# An antibody Fv against Excisionase, mutant by mutant

Our target was Excisionase: MNNIVLLVPNDWVSEKVLIAVTGLKPGTITRARKESWLLGREYLHISPDGNPKPSSECMYNRKAVDQWIEAQKKNQPGAKTA

Our starting Fv, with heavy (HC) and light (LC) chains each numbered sequentially, was: VH: QVQLVQSGAEVKKPGASVKVSCKASGYDFAIYEMHWVRQAPGQGLEWMGYINNVERSTKYNEKFKGKATMTSDTSASTAYMELSSLRSDDTAVYYCARIDLRYLGLYYWGQGTTVTVSS VL: DIVMTQSPSTLSASVGDRVTITCKASYSVFSYLAWYQQKPGKAPKLLISDASTLASGVPSRFSGSGSGTEFTLTISSLQPDDFATYFCQQSLNGRFTFGQGTKLEIK

Co-folded model of the target and the binder:
Amino acid sequence: MNNIVLLVPNDWVSEKVLIAVTGLKPGTITRARKESWLLGREYLHISPDGNPKPSSECMYNRKAVDQWIEAQKKNQPGAKTA
Amino acid sequence: QVQLVQSGAEVKKPGASVKVSCKASGYDFAIYEMHWVRQAPGQGLEWMGYINNVERSTKYNEKFKGKATMTSDTSASTAYMELSSLRSDDTAVYYCARIDLRYLGLYYWGQGTTVTVSS
Amino acid sequence: DIVMTQSPSTLSASVGDRVTITCKASYSVFSYLAWYQQKPGKAPKLLISDASTLASGVPSRFSGSGSGTEFTLTISSLQPDDFATYFCQQSLNGRFTFGQGTKLEIK
Repeated sequence: MNNIVLLVPNDWVSEKVLIAVTGLKPGTITRARKESWLLGREYLHISPDGNPKPSSECMYNRKAVDQWIEAQKKNQPGAKTA
Repeated sequence: QVQLVQSGAEVKKPGASVKVSCKASGYDFAIYEMHWVRQAPGQGLEWMGYINNVERSTKYNEKFKGKATMTSDTSASTAYMELSSLRSDDTAVYYCARIDLRYLGLYYWGQGTTVTVSS
Repeated sequence: DIVMTQSPSTLSASVGDRVTITCKASYSVFSYLAWYQQKPGKAPKLLISDASTLASGVPSRFSGSGSGTEFTLTISSLQPDDFATYFCQQSLNGRFTFGQGTKLEIK
């Protein structure tokens, strides 16, 4: 019997999982945090004590990231939507 | 409670510069972005950009690139916005504002700083 | 760039009226739309975020609806305190764009 477990990721995922499900590269994720993503929408800092610091690792909202990717359709080379 | 207190009104001549401050209290300043919004007399609101203290980066509305410089001093919990080469059409009220994570909108606002540029 | 267009620019109404203000985006902003109220000499006040979520302390007579490119702010029964200027604002891709504003005046 073939035991394949299909996992549906949580809304908030680690960077590793985000890369796996979206195909985004780490450098793209870093630049997106700097240039496009809002704290609380696409990413959050997390900490075990509930009080994250600027150096704390990030979690990412995969659905918000998907919307950010989708929003780039209007800016594709040769696309004119007004 | 979150408070954003801006520096006082400024009157400047064309060609000068001005630096507006926004002192934050009631939260960890280093984690949050600080946005700047301007409003010329009788006009609407214009988003100028933000400084992201965590990522140590800035993002400007293209209209204000080269005009505005946004910085911060996290040890003083203060954001700054400097306007260079002032012209009469830089006359406006300048606000600092911060997102609230519950709403992802600009919920916290400074009282505004009036900058008047006249010859 | 995403352009936000409000209509009407000015609206005259009486206390007790139902008032509707419309905001159009030139491209889909999903639900990333907020509404603000501003009175003369004061900073803007956040009313609604994420198209329909009422901010803390905002009366329930205010409501928001819409998604994508068209959004509506409704005041179900206008009160004297509601005469002000209203702005919509989108935040897609970390760029904030305000509509030009709608001035709500007493009739």

Every structure and binding change here was predicted by a model, not measured.

## Around target L39 and A71

Introducing our first mutation, LC L92G, was predicted to lower binding. This CDR-L3 leucine had rested against target A71, whereas glycine only grazed target A71 and R41. Removing the side chain probably cost nonpolar contact or loosened the loop, and the starting Fv remained our working design.

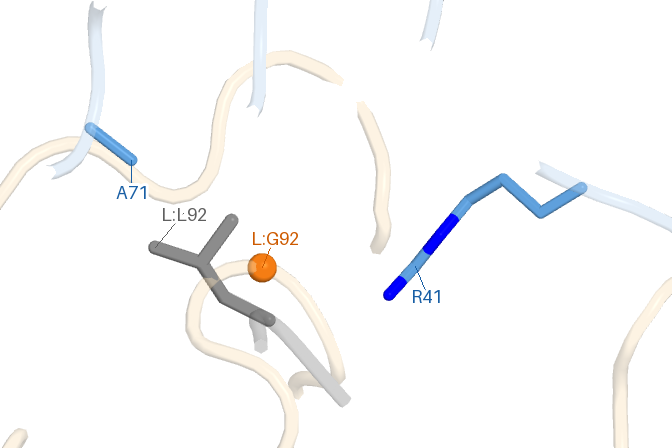
LC L92G beside target R41 and A71, with the old side chain gray, the new residue orange and the target blue. The close-ups each come from a single predicted structure, whose polar contacts are dashed; the text follows the consensus of the predictions, so the two can differ.

Carrying HC I31Y and HC L101S, the next mutant bound less readily in the model. The CDR-H1 tyrosine lay against target L39, H45, P52 and K53, and hydrogen-bonded to the H45 backbone. In CDR-H3, however, serine gave up the leucine's hold on target L39. That hydrophobic loss may have outweighed the gains.

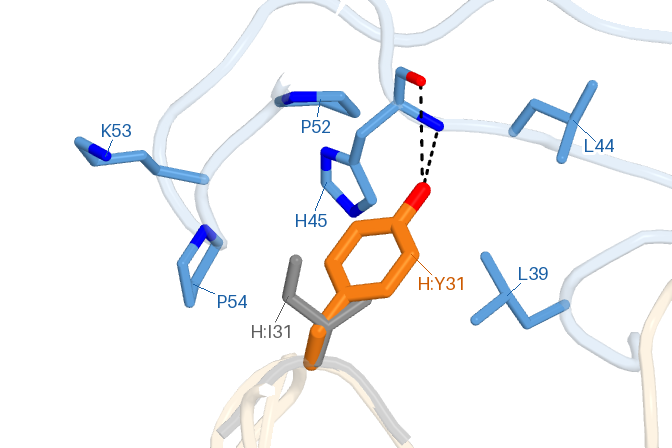
HC I31Y with target L39, H45, P52 and K53.

Once HC L104M was introduced, the Fv became a tighter predicted binder. Leucine had covered target G40 and R41; the longer, more flexible methionine kept both and also reached target L38, a plausible source of the gain. HC E33 picked up a hydrogen bond to the target L39 backbone as well. This mutant became the working design.

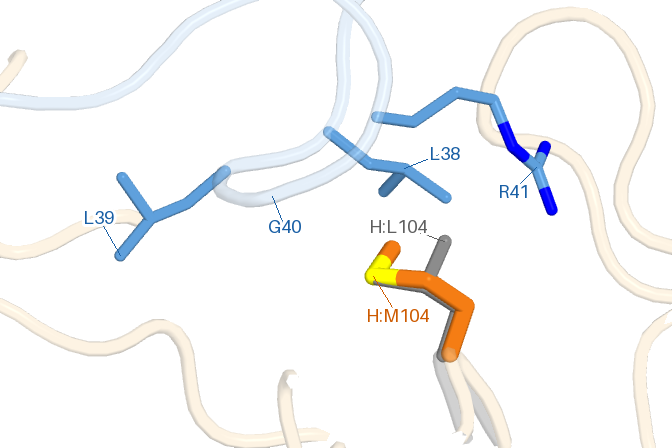
HC L104M with target L38, G40 and R41.

## Target R33, R41 and the Q67 helix

Introducing HC E55Q with LC S91Y was predicted to lower binding sharply. The glutamate had formed a salt bridge with target R33, and the serine had hydrogen-bonded to target R41 through both backbone and side chain. The model could not place this mutant reliably, so lost charge and crowding by tyrosine were only possible explanations.

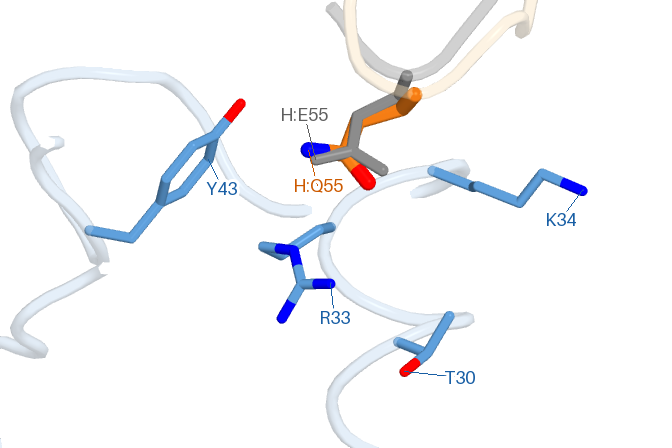
HC E55Q with target R33, K34 and Y43.

With HC E33V and LC F30L, the modelled Fv bound less readily. Valine could not keep the hydrogen bond to the target L39 backbone, and neighboring HC Y32 lost its packing on that leucine. In CDR-L1, phenylalanine had spanned target Q67 and E70, but leucine reached only Q67. Either mutation could have been responsible.

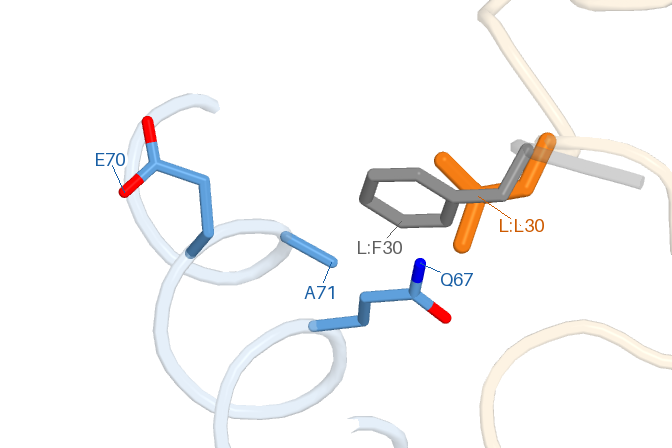
LC F30L with target Q67, E70 and A71.

## The target loops at P52 and W37

Once HC I31L was introduced, predicted binding was neither appreciably tighter nor weaker. Isoleucine had touched target H45 and P52, and leucine shifted to target K53 and P54. One small patch of contact apparently substituted for another, and the working design kept its isoleucine.

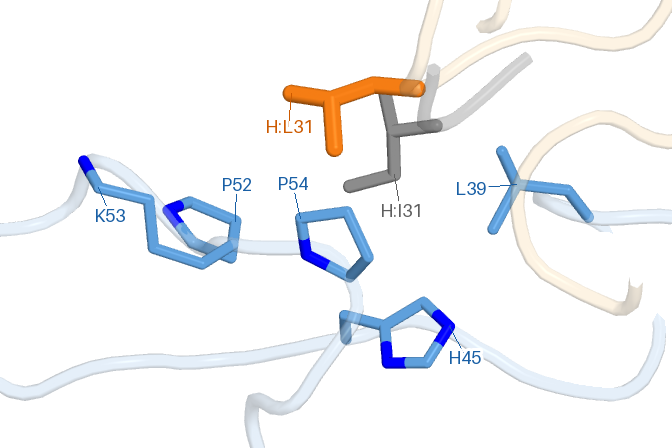
HC I31L with target H45, P52, K53 and P54.

Introducing HC I99V and LC G94K left predicted binding essentially intact. Valine met target L38, as isoleucine had. Lysine preserved the glycine's backbone hydrogen bond with target S36, added bonds to the backbones of target R33, K34 and W37, and lay along S36 to L38. Meanwhile, HC E33 and HC N52 lost their bonds to target L39 and Y43. Gains and losses may have cancelled, and neither mutation was kept.

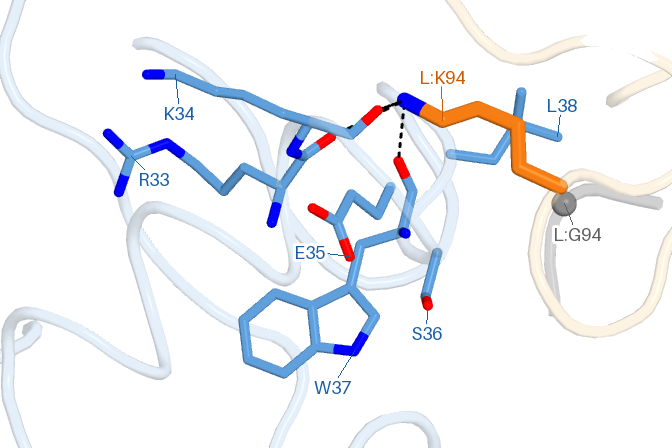
LC G94K with target R33, K34, S36, W37 and L38.

Given HC I31N and the reversion HC M104L, the Fv was expected to bind much as before. Asparagine traded packing on target H45 and P52 for a hydrogen bond to the P52 backbone, while leucine fell short of target L38. Since methionine alone had helped earlier, the asparagine may have offset its removal. The working design retained HC I31 and HC M104.

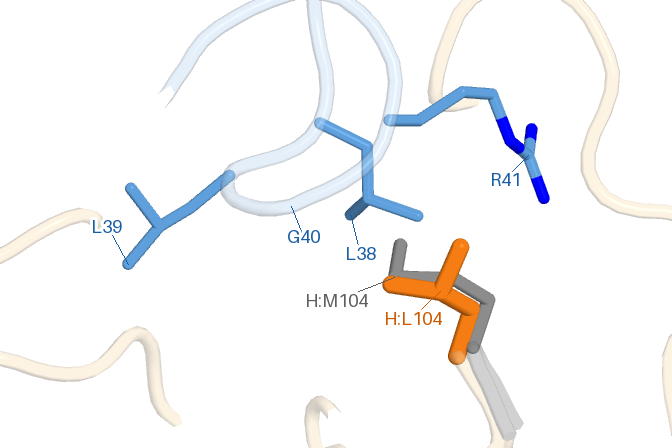
HC M104L with target L38, G40 and R41.

## The target's basic side chains

Once HC E55D and LC F96Y were introduced, the Fv became a much weaker predicted binder. The shorter aspartate paired with target K34 instead of R33 and lost the glutamate's packing against both. Nearby, HC N52 and HC S57 lost their hydrogen bonds to the target. The tyrosine still contacted target L38, but brought a hydroxyl to a nonpolar spot. Both changes were plausible culprits.

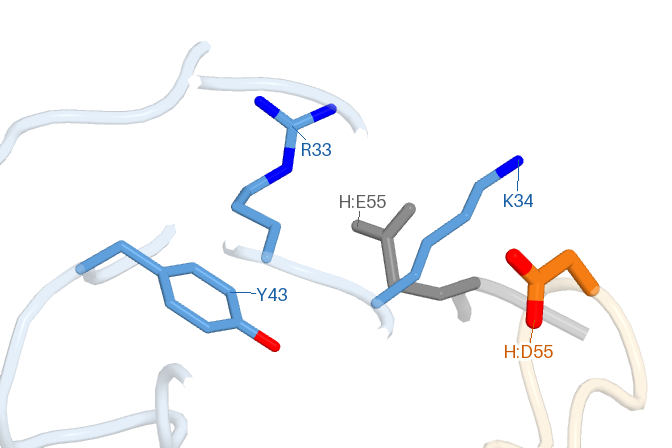
HC E55D with target R33, K34 and Y43.

Introducing LC Y32W and LC S91R lowered computed binding steeply. The tyrosine had leaned on target R41 and hydrogen-bonded to target Q67, while the serine had held that same R41. No trustworthy arrangement emerged for the mutant, although extra bulk and a positive charge beside an arginine could well have been disruptive. Both large replacements of LC S91 had now fared badly, but neither was tested alone.

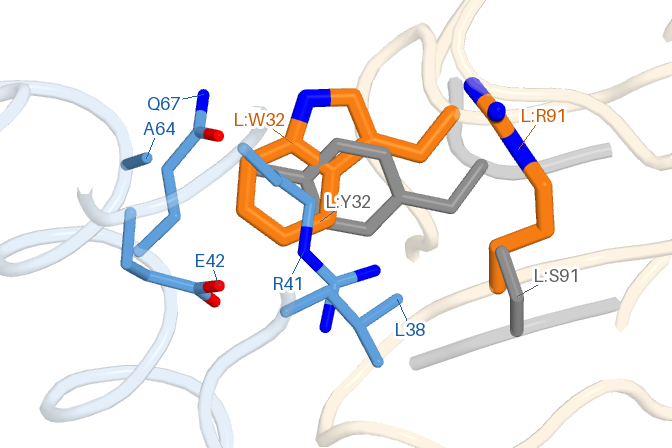
LC Y32W and LC S91R with target L38, R41, E42 and Q67.

## Where CDR-H1 and the light chain met the target

Bearing HC Y32I and HC E33Y, the Fv bound more readily in the model. Isoleucine largely let go of target L39. Next door, glutamate's bond to the L39 backbone gave way to a tyrosine that covered target L38 and L39 and hydrogen-bonded to target Y43 and the W37 backbone. A ring tipped with a hydroxyl seemed well suited to this mixed surface, even though HC N52 lost its own bond to Y43. Both mutations entered the working design.

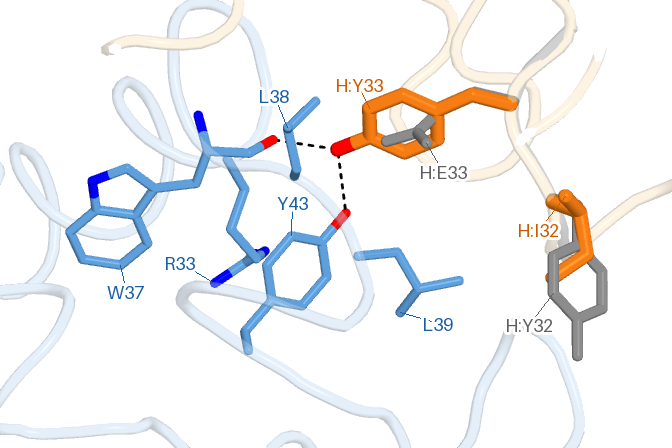
HC Y32I and HC E33Y with target W37, L38, L39 and Y43.

Once HC I32Y and LC L92V were introduced, predicted binding became tighter again. The restored tyrosine settled back onto target L39, now alongside HC Y33. Valine only brushed target A71, where leucine had packed, but LC F30 took up that contact. This may explain why valine was accommodated where glycine had not been, though its own effect was not isolated. Both mutations were carried forward.

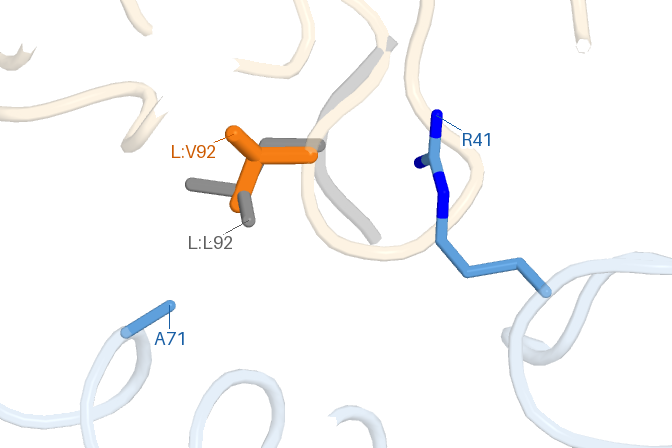
LC L92V with target R41 and A71.

Introducing HC I31Q and LC F30R was predicted to reduce binding greatly. Glutamine lost the isoleucine's packing against target H45, K53 and P54. Arginine reached only target Q67, where phenylalanine had also covered E70 and A71, and LC Y32 lost its hydrogen bond to Q67. The polar replacements appeared to thin the packing on both chains at once.

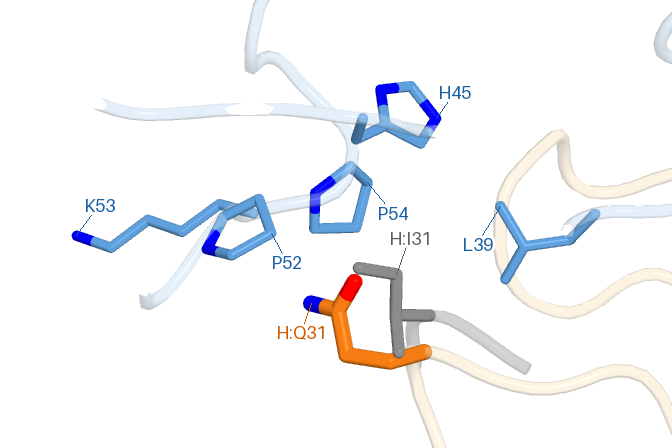
HC I31Q with target H45, P52, K53 and P54.

## From target S36 across to K74

With LC G94W, the Fv was expected to bind less readily. Tryptophan rested on target S36, but the glycine's backbone hydrogen bond to that residue disappeared, as did the contact of LC N93 with target W68. Lysine had kept this bond in an earlier mutant, so the trouble was probably the bulky ring displacing the backbone, more than any strict need for glycine.

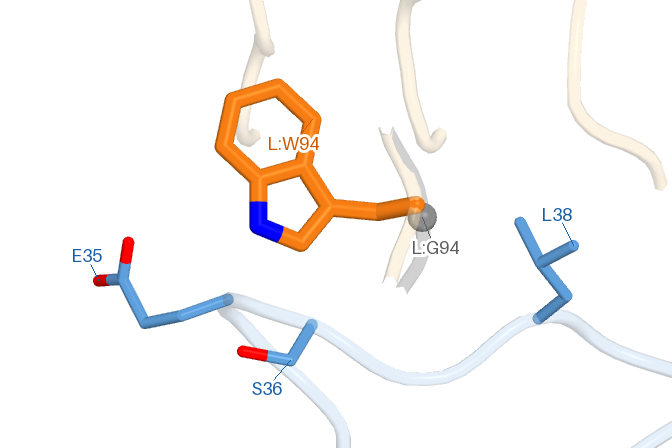
LC G94W with target E35, S36 and L38.

Once HC L101F and LC Y27R were introduced, the modelled Fv became a far weaker binder. Phenylalanine extended the leucine's contact with target L39 to G40 and L44, but HC I31 came away from target H45 and HC Y32 from L39. Arginine still lay against target K74, as tyrosine had, while LC I2 lost that contact. Crowding of CDR-H1, repulsion between positive charges, or both could have been at work.

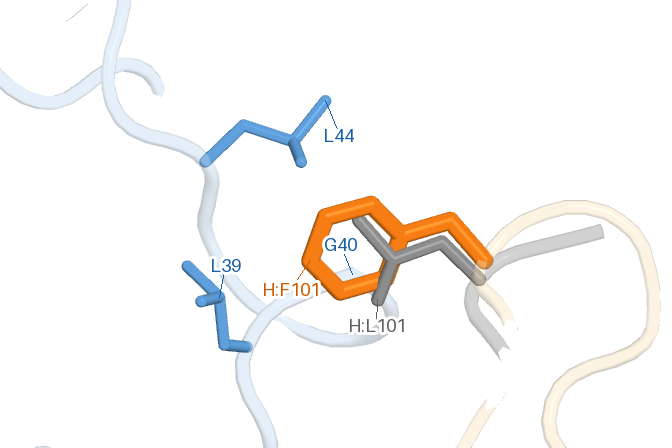
HC L101F with target L39, G40 and L44.

## The target's W68 helix and P54

Introducing LC N93S left computed binding about the same. Asparagine had packed against target W68, whereas serine only skimmed it and target E35, S36 and A71. That packing apparently contributed little, and the working design stayed as it was.

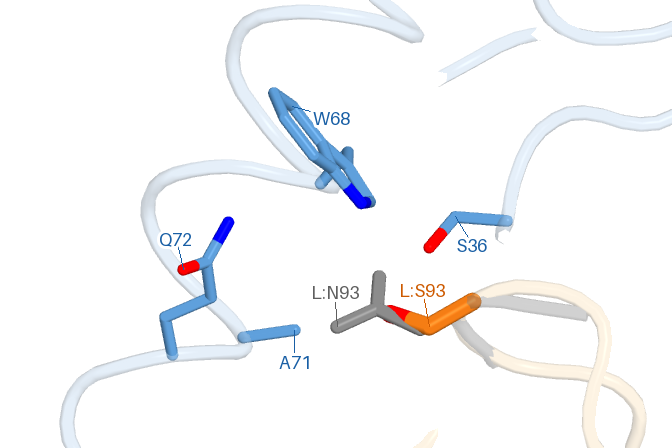
LC N93S with target S36, W68 and A71.

Carrying HC V54W and LC F30I, the Fv was predicted to bind much less readily. Tryptophan kept the valine's contact with target P54 and added S55, but HC N52 lost its backbone-directed bond to target R33, and HC E55 its packing there. Isoleucine held target Q67 while giving up E70 and A71. A disturbed CDR-H2 and a less covered helix may both have contributed.

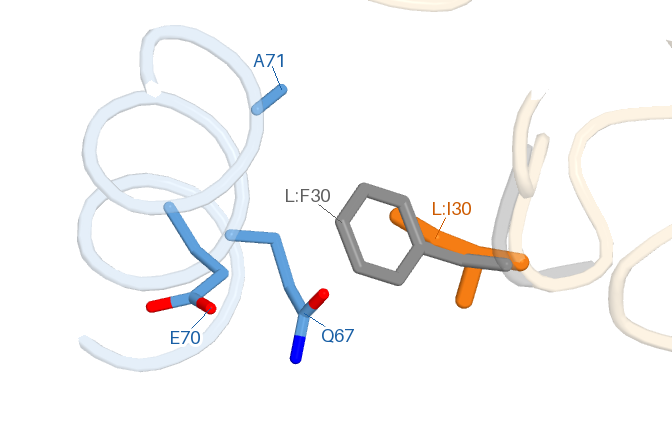
LC F30I with target Q67, E70 and A71.

## The interface as a whole

The best design was the working design reached with HC I32Y and LC L92V. It differed from the start by HC E33Y, HC L104M and LC L92V, and its predicted binding was far better.

Its sequence was: VH: QVQLVQSGAEVKKPGASVKVSCKASGYDFAIYYMHWVRQAPGQGLEWMGYINNVERSTKYNEKFKGKATMTSDTSASTAYMELSSLRSDDTAVYYCARIDLRYMGLYYWGQGTTVTVSS VL: DIVMTQSPSTLSASVGDRVTITCKASYSVFSYLAWYQQKPGKAPKLLISDASTLASGVPSRFSGSGSGTEFTLTISSLQPDDFATYFCQQSVNGRFTFGQGTKLEIK

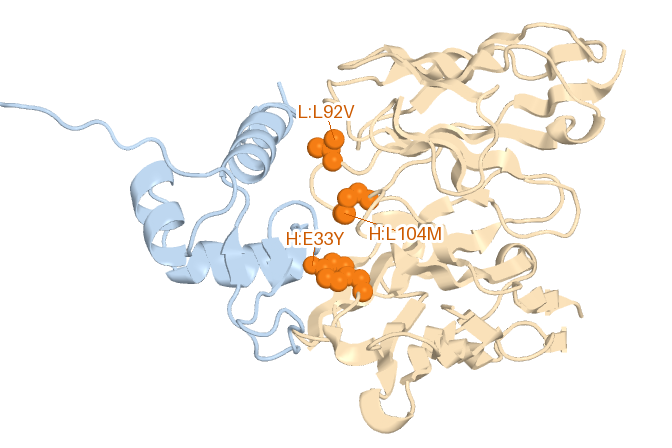
The whole complex, with Excisionase pale blue, the Fv pale orange and the side chains of HC Y33, HC M104 and LC V92 as orange spheres.

So what did this target want? Above all, the predictions favored hydrophobic cover over target L38 and L39: tyrosines at HC 32 and HC 33, the latter also hydrogen-bonding, leucine at HC 101, a flexible methionine at HC 104 and phenylalanine at LC 96.

Around that center, they favored a glutamate at HC 55 long enough to reach target R33, a small serine at LC 91 and tyrosine at LC 32 for target R41, and aromatic rings at LC 30 and LC 27 for the target's Q67 helix and K74. These preferences came from paired mutations, so each was tentative. HC 31 and LC 93 tolerated conservative changes.

The predictions argued against stripping LC 92 to glycine or breaking the backbone bond from LC 94 to target S36. Less directly, they disfavored positive charge beside target R41 or K74, and large rings at HC 54, HC 101 or LC 91. Added contacts alone were no guarantee of better predicted binding, because their value seemed to depend on what the rest of the interface gave up.